Mutations in a nanobody against a phage protein from Chlamydiia

The target is a phage protein from Chlamydiia, possibly a single domain of it: MENKFTWGDPVVIAKNAPLNFHPGEFASVCGFYKISSEEGAKEFQCKLGDWVYTVEFSDRSDIQIAELYLEKYDAK

The starting nanobody, numbered sequentially like the target: QVQLQESGGGLEQAGDSLRLSCAASGLIDNVLANGWFRQAPGKEREFVAYIKTSDGNTYYTNSVKGRFTISRDNAKNTVYLQMNSLKPEDTAVYYCARLAMIPGSPDGRGKFYWGQGTQVTVSS

The two are predicted to dock like this:
Amino acid sequence: MENKFTWGDPVVIAKNAPLNFHPGEFASVCGFYKISSEEGAKEFQCKLGDWVYTVEFSDRSDIQIAELYLEKYDAK
Amino acid sequence: QVQLQESGGGLEQAGDSLRLSCAASGLIDNVLANGWFRQAPGKEREFVAYIKTSDGNTYYTNSVKGRFTISRDNAKNTVYLQMNSLKPEDTAVYYCARLAMIPGSPDGRGKFYWGQGTQVTVSS
Repeated sequence: MENKFTWGDPVVIAKNAPLNFHPGEFASVCGFYKISSEEGAKEFQCKLGDWVYTVEFSDRSDIQIAELYLEKYDAK
Repeated sequence: QVQLQESGGGLEQAGDSLRLSCAASGLIDNVLANGWFRQAPGKEREFVAYIKTSDGNTYYTNSVKGRFTISRDNAKNTVYLQMNSLKPEDTAVYYCARLAMIPGSPDGRGKFYWGQGTQVTVSS
């Protein structure tokens, strides 16, 4: 499955994401990789072949988060 | 090695306009995006404006849409924030940021590089 986001994409964390993932906040995609192991899939609560993203927030922190919790930032 | 320097901040009256500049120096290949963020007293730093390098698309936080415009001058390696119709709520330290690929990174990871900030104060 092709990744939905790439380097530099502005995103917002989905409102239903766990609190420690900063739901509703703006972030920038700084990296991504495809889940290729069962251990990775369990870690991120997703499936083999799903994408995980490194995103950076305005406070200089970053997290790794599965694609299902990322939404495209509205261009306007 | 990358250095970002904001300039153009100052004291303005409500309704005025102000243009911030962000000059970048240093060797950065693969610049992915540029942005402006701000931090008001007692608040966390918040997103203001963002421009992607690949397509030139711009993005703004709701409170500044229609008033602020981000742009870039690639020849000068400089990013601007045009701020029109200023409000007291725009008072903050404004930081520019640049997202670029980390040189030599084996996993192709990007990183934000931040300036030191410039103060904008808007009185009513």

All structures and binding effects described here are computed, not measured.

Step 1 changes the binder's Y to Q at position 50, Y to I at 59 and F to N at 112. In CDR2, Y50 lies against target P10 and F26 and hydrogen-bonds to target S28 and the G8 backbone, while Y59 rests on target P10, Y73 and A75. In CDR3, F112 covers target S28 and E56. If these mutations are introduced, predicted binding weakens sharply, and no reliable complex emerges. Removing the rings together probably strips away too much contact surface, though their separate shares are unknown.

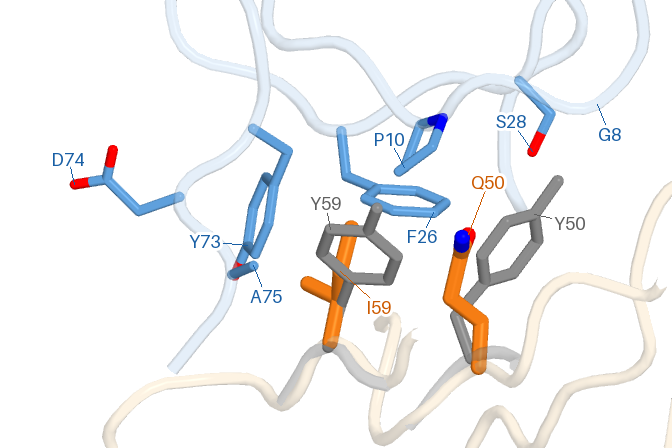
Y to Q at 50 and Y to I at 59 are overlaid on the parent pose near target P10, F26 and Y73, with old side chains gray, new ones orange and target residues blue. Dashes in these pictures mark polar contacts in a single prediction; a bond that most other predictions lack is treated as absent in the text.

Step 2 changes only F to K at position 112, where the ring lies on target S28 and E56 and the backbone hydrogen-bonds to E56. In this variant, predicted recognition of the target is better. K112 keeps the backbone bond, lies along E56 and adds hydrogen bonds to S28 and the E56 backbone, although binder R45 loses its backbone bond to target S58. A long chain with a polar tip seems to suit this polar patch. The variant becomes the parent sequence.

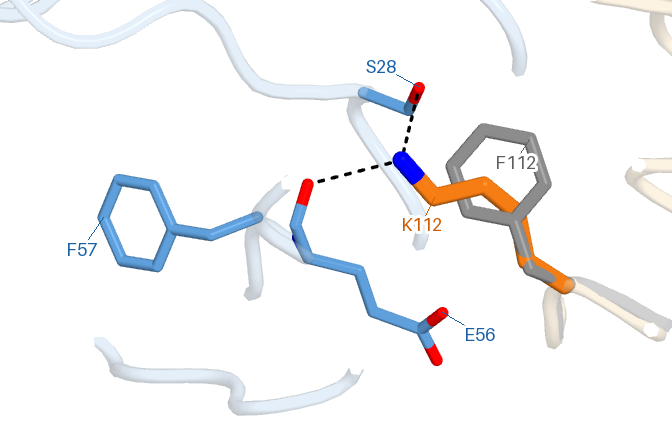
F to K at 112 is shown with target S28, E56 and F57.

Step 3 combines Y to N at position 50, G to W at 108 and K to H at 111. Y50 spans target G8, P10, F26 and S28; in CDR3, the G108 backbone hydrogen-bonds to target W7 and K111 grazes target E56. With these in place, the target is predicted to be engaged far worse than by the parent sequence, and the binder's placement is uncertain. Asparagine may be too short to replace tyrosine, and tryptophan may crowd the loop.

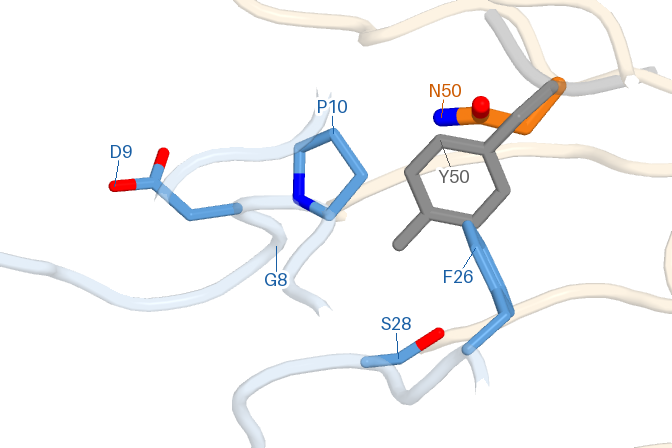
Y to N at 50 is overlaid on the parent pose beside target G8, P10, F26 and S28.

Step 4 changes L to F at position 32, Y to L at 50, Y to S at 59 and D to M at 107. L32, in CDR1, leans on target W7, which D107 only brushes, and the tyrosines flank target P10. If these mutations are made, computed binding falls steeply, with no dependable docking. Leucine preserves hydrophobic character at 50 but cannot supply the tyrosine's hydrogen bonds, one plausible cause among several.

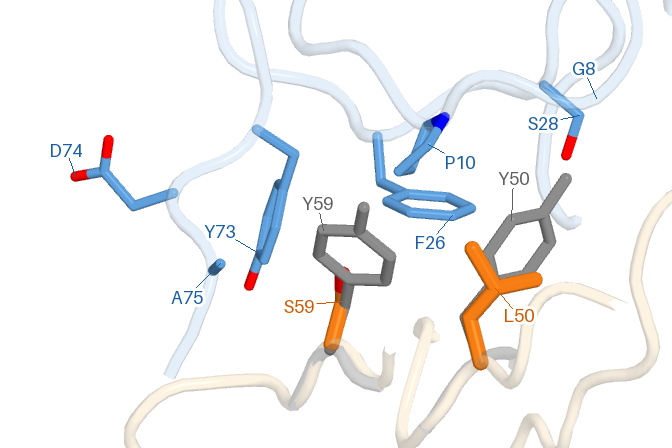
Y to L at 50 and Y to S at 59 are overlaid on the parent pose near target P10, F26 and Y73.

Step 5 changes R to D at position 109, where the CDR3 arginine forms a salt bridge with target D62. In this variant, modelled recognition is much poorer, and no trustworthy complex forms. The mutation removes the bridge and puts a short acidic group near an acidic target residue, so repulsion is a likely contributor.

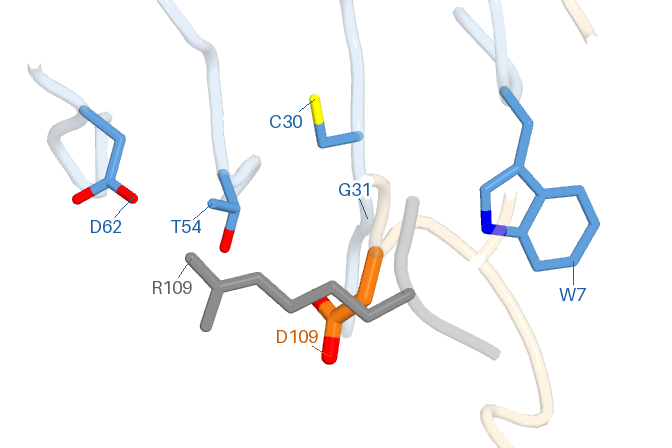
R to D at 109 is overlaid on the parent pose near target C30, T54 and D62.

Step 6 changes Y to S at position 59, R to P at 109 and G to S at 110. Y59 covers target P10, Y73 and A75, R109 pairs with target D62, and G110 bonds backbone to backbone with target C30. With this set in place, predicted engagement is far worse, and the pose is unresolved. Proline could distort the loop beside that backbone bond, but the lost ring and salt bridge are also candidates.

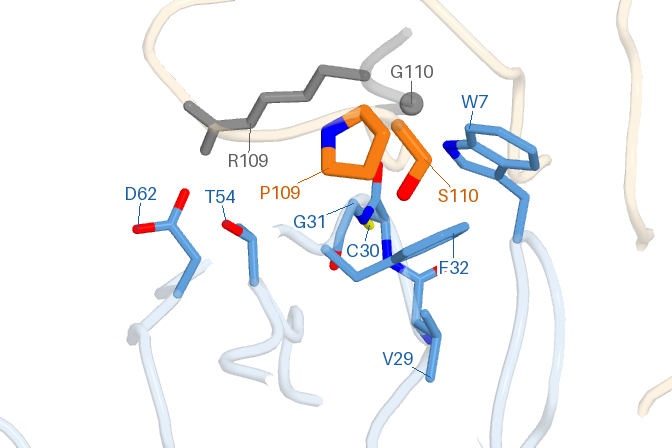
R to P at 109 and G to S at 110 are overlaid on the parent pose near target C30, G31 and D62.

Step 7 changes R to Y at position 109, replacing the partner of target D62. If tyrosine is introduced, binding is expected to weaken greatly, and the binder finds no convincing position. Charge repulsion cannot explain this result. A rigid ring may fit poorly where arginine can bend, leaving nothing to compensate for the salt bridge.

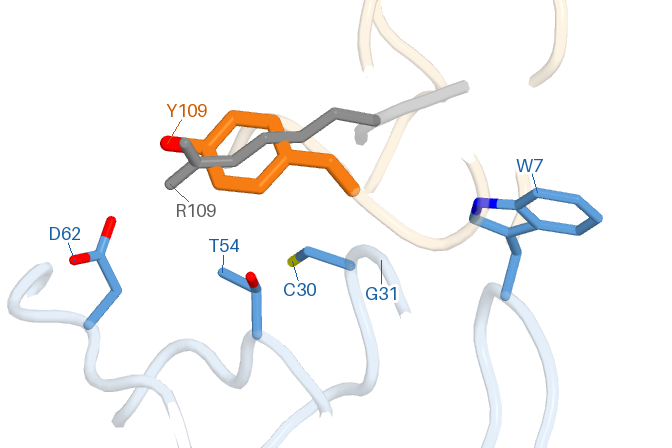
R to Y at 109 is overlaid on the parent pose near target C30, G31, T54 and D62.

Step 8 changes L to P at position 32, Y to I at 59, L to F at 99 and G to M at 108. L32 and G108 meet target W7, Y59 sits on target P10 and Y73, and L99 in CDR3 touches target G8. In this variant, predicted recognition is far poorer, with no reliable binding mode. All three CDRs change at once, so the cause cannot be located.

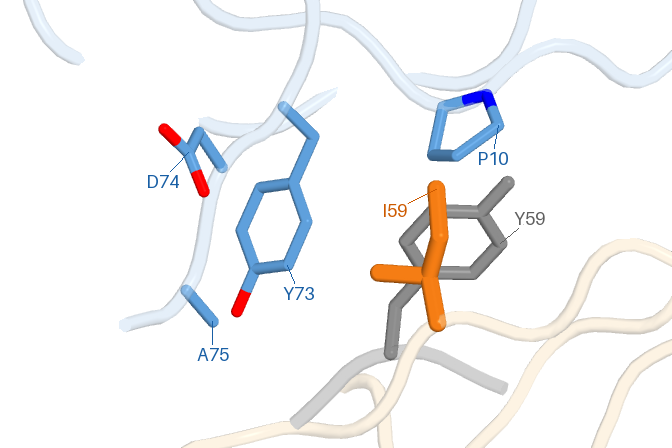
Y to I at 59 is shown with target P10, Y73 and A75.

Step 9 changes Y to V at position 59, D to E at 107, G to A at 108 and K to N at 112. Y59 contacts target P10 and Y73, D107 and G108 adjoin target W7, and K112 hydrogen-bonds to target S28 and E56. With these in place, the target is engaged far worse in the model, and the arrangement of the chains is doubtful. The shorter side chains at 59 and 112 may fail to reach their partners.

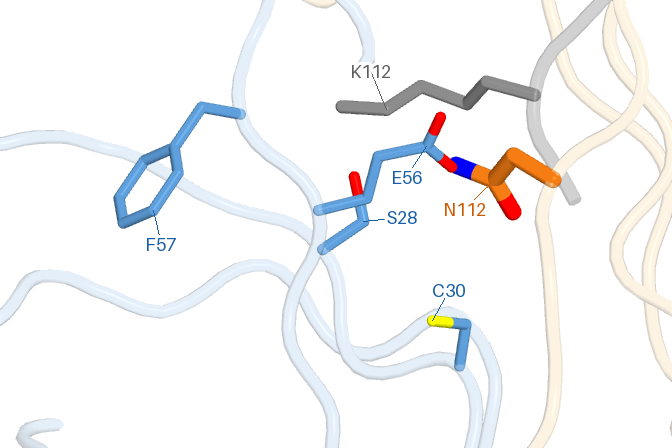
K to N at 112 is shown with target S28, C30 and E56.

Step 10 changes D to T at position 107, G to Y at 108, G to R at 110 and K to I at 111. The glycines make backbone hydrogen bonds to target W7 and C30 respectively, while D107 and K111 only skim target W7 and E56. If these mutations are introduced, predicted binding drops heavily, without a credible pose. Large side chains may prevent this stretch of CDR3 backbone from approaching the target closely.

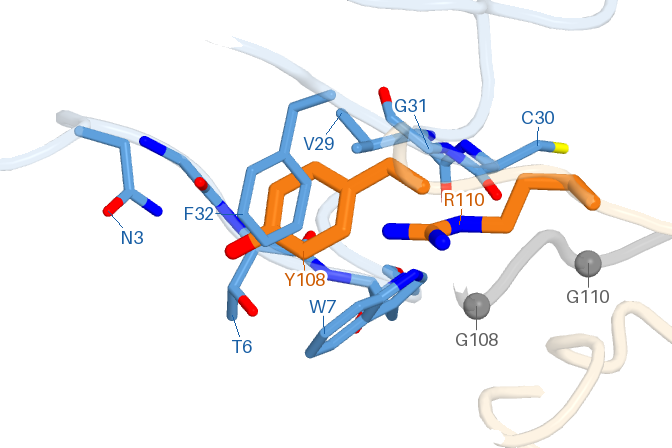
G to Y at 108 and G to R at 110 are overlaid on the parent pose near target W7, C30 and G31.

Step 11 changes M to F at position 101, a CDR3 residue resting against target W7. In this variant, predicted recognition is intact, at about the level of the parent sequence. F101 contacts the same tryptophan, which suggests that either hydrophobic side chain can cover it. The mutation is not carried forward at this step.

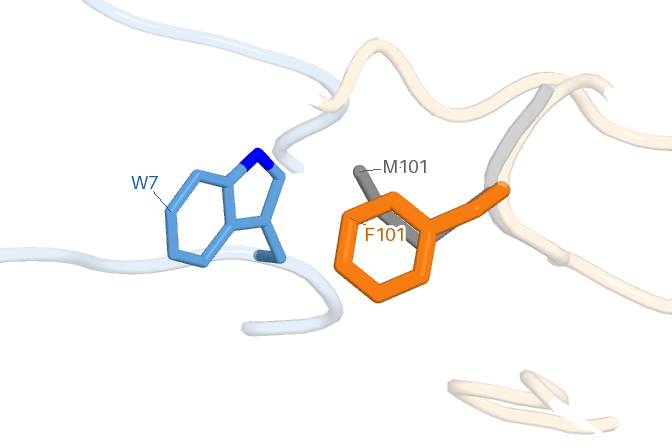
M to F at 101 is shown with target W7.

Step 12 changes G to I at position 108, whose backbone hydrogen-bonds to target W7. With isoleucine in place, the target is predicted to be engaged worse than by the parent sequence. I108 keeps the bond and adds side-chain contact with W7, so the contacts do not explain the decline. A side chain that branches next to the backbone may strain the loop.

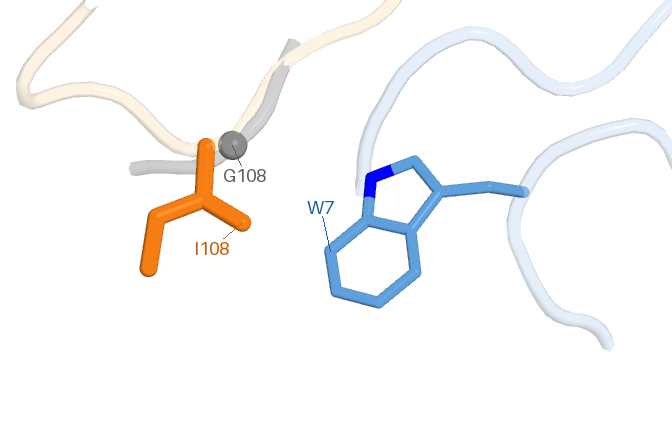
G to I at 108 is shown with target W7.

Step 13 changes G to Y at position 108, at the same backbone link to target W7. If tyrosine is introduced, computed binding weakens. Y108 keeps the link and lies against W7. Elsewhere, binder F47 gains a backbone bond to target S58 and binder Y60 meets target K76, but K112 loses its hydrogen bonds to target E56. Accommodating the ring appears to shift the binder at a net cost.

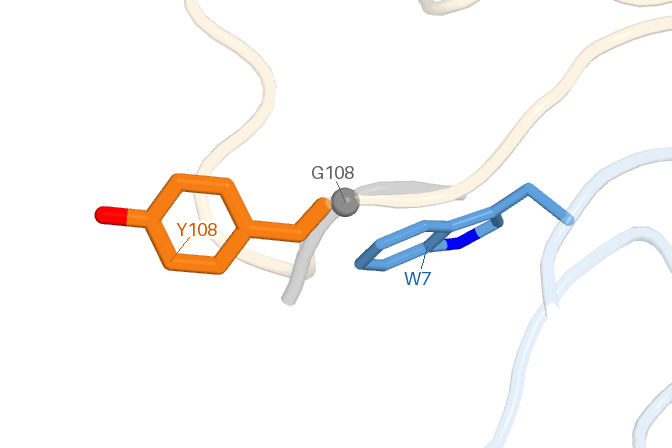
G to Y at 108 is shown with target W7.

Step 14 changes G to M at position 110, where the binder backbone pairs with that of target C30. In this variant, predicted recognition is much poorer, and no dependable complex appears. Backbones that hydrogen-bond directly can leave little space for a side chain, and methionine probably exceeds it.

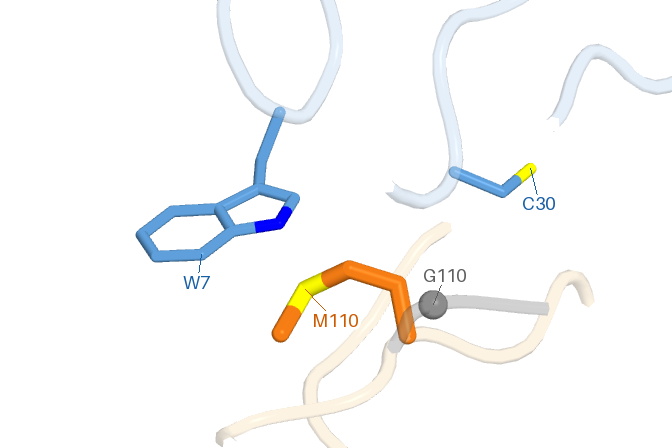
G to M at 110 is shown with target W7 and C30.

Step 15 changes M to P at position 101, P to R at 106, D to S at 107 and K to F at 112. M101 rests on target W7, D107 grazes it, P106 has no lasting target contact, and K112 bonds to target S28 and E56. With these in place, modelled engagement is far worse. F112 regains its original contacts and binder Y50 adds contact with target G8, but P101, R106 and S107 stay clear of the target, and G108 loses its bond to W7. Moving a proline may reshape CDR3 and loosen its hold on that tryptophan.

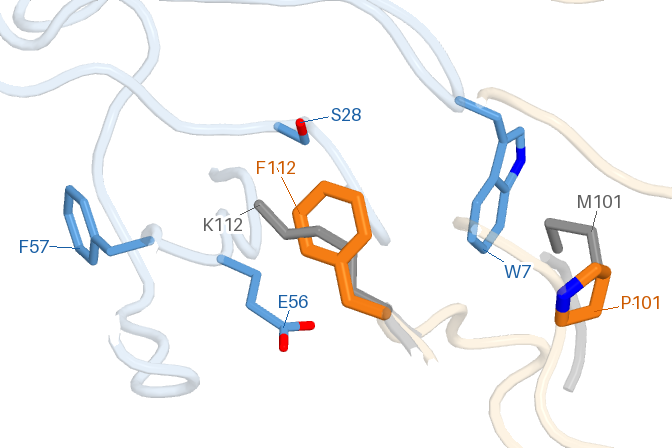
K to F at 112 and M to P at 101 are shown with target W7, S28 and E56.

Step 16 changes G to R at position 108, R to M at 109 and G to A at 110. The old residues provide the backbone bond to target W7, the salt bridge to target D62 and the backbone bond to target C30. If these mutations are introduced, predicted binding improves. R108 and A110 keep their backbone bonds and add side-chain contact with W7 and C30 respectively, while M109 gives up the bridge and settles on target C30, G31 and T54. Binder R45 also moves away from the like charge of target R60, and binder K52 loses some contact with target D9. Flexible or small side chains seem to fit where stiffer or larger ones did not, though no single mutation can take the credit. This variant becomes the parent sequence.

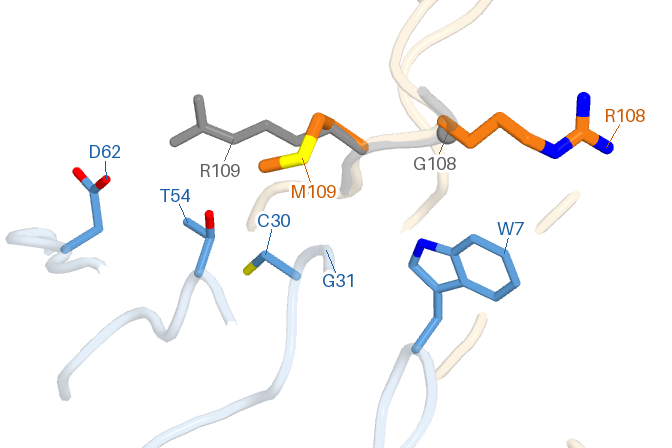
R to M at 109 and G to R at 108 are shown with target W7, C30, G31, T54 and D62.

Step 17 changes L to F at position 32, Y to F at 59, A to Y at 110 and K to R at 112. L32 touches target W7, Y59 covers target P10 and Y73, A110 sits against target C30, and K112 bonds to target S28 and E56. In this variant, recognition is predicted to be far poorer, with the pose left uncertain. Tyrosine at 110 is a reasonable suspect, given the result with methionine there, but it is not tested alone.

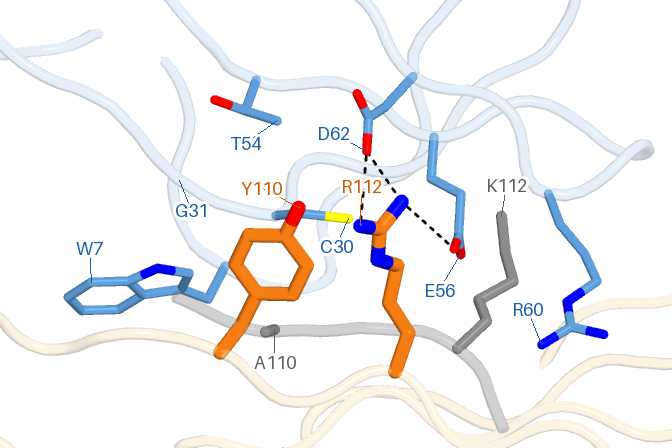
K to R at 112 and A to Y at 110 are shown near target C30, E56 and R60.

Step 18 changes D to P at position 29, L to M at 99, M to F at 101 and K to F at 112. D29 in CDR1 makes no consistent target contact, L99 touches target G8, M101 rests on target W7, and K112 bonds to target S28 and E56. With these in place, the target is predicted to be engaged better than by the parent sequence. P29 remains off the target, M99 lightly touches target G8, S28, V29 and C30, F101 covers W7, and F112 lies on S28 and E56, retaining the backbone bond. Binder R45 again approaches target R60. The contacts do not clearly explain the gain: F101 alone was neutral, and lysine previously beat phenylalanine at 112. Loop shape or neighboring residues may matter. All four mutations enter the parent sequence.

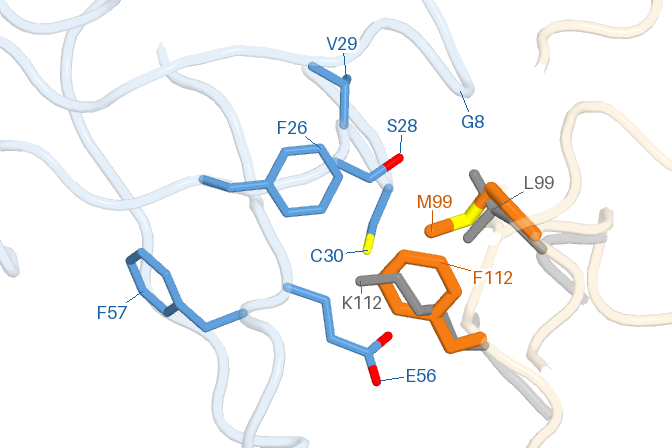
K to F at 112 and L to M at 99 are shown with target G8, S28, C30 and E56.

Step 19 changes Y to K at position 59, where the ring lies on target P10 and Y73. If lysine is introduced, predicted binding weakens sharply, and no reliable complex remains. This isolated mutation suggests that the proline and tyrosine need a broad, flat partner, consistent with the earlier losses in variants carrying isoleucine, serine or valine here. The phenylalanine variant also fared badly, but its other mutations leave the role of the hydroxyl open.

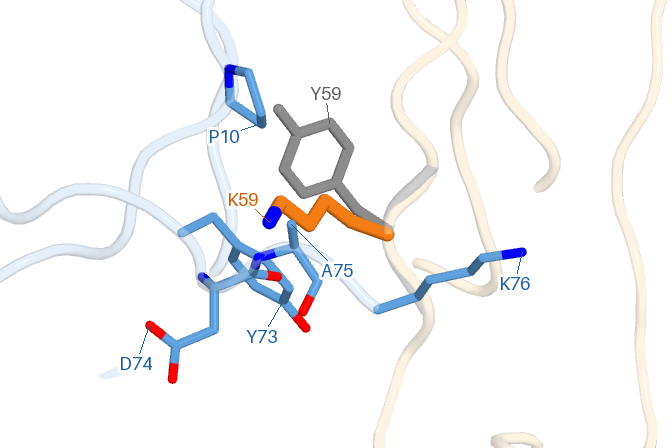
Y to K at 59 is overlaid on the parent pose near target P10, Y73 and A75.

The best design comes from step 18, with a confidently modelled interface and predicted binding far better than at the start. It carries P29, M99, F101, R108, M109 and A110, with position 112 back at its original phenylalanine.

Its sequence is: QVQLQESGGGLEQAGDSLRLSCAASGLIPNVLANGWFRQAPGKEREFVAYIKTSDGNTYYTNSVKGRFTISRDNAKNTVYLQMNSLKPEDTAVYYCARMAFIPGSPDRMAKFYWGQGTQVTVSS

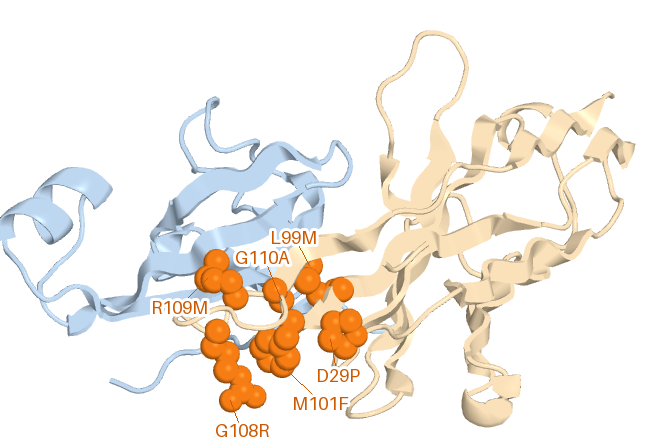
The final complex shows the target in pale blue and the binder in pale orange, with side chains that differ from the start as orange spheres.

The predictions favor keeping both CDR2 tyrosines: Y50 against target G8, P10, F26 and S28, and Y59 against target P10 and Y73. Every variant replacing either fares far worse, although only Y59 is changed alone. Binder K52 pairs with target D9, and framework residues F37, F47 and W114 extend the interface across target F26, S58, R60 and Y73. These four are never varied, so their importance is inferred from structure.

In CDR3, the predictions favor a hydrophobic methionine or phenylalanine at 101 against target W7, which binder L32 also touches, and preserved backbone bonds from 108 to target W7 and from 110 to target C30. Position 108 suits glycine or, alongside M109 and A110, arginine. Position 109 takes a long, flexible side chain, either arginine reaching target D62 or methionine covering target C30, G31 and T54. Position 110 should stay as small as glycine or alanine, and 112 accepts lysine or phenylalanine over target S28 and E56, depending on context. The predictions argue against isoleucine or tyrosine at 108, aspartate or tyrosine at 109, bulk at 110, and changes that pull CDR3 away from target W7.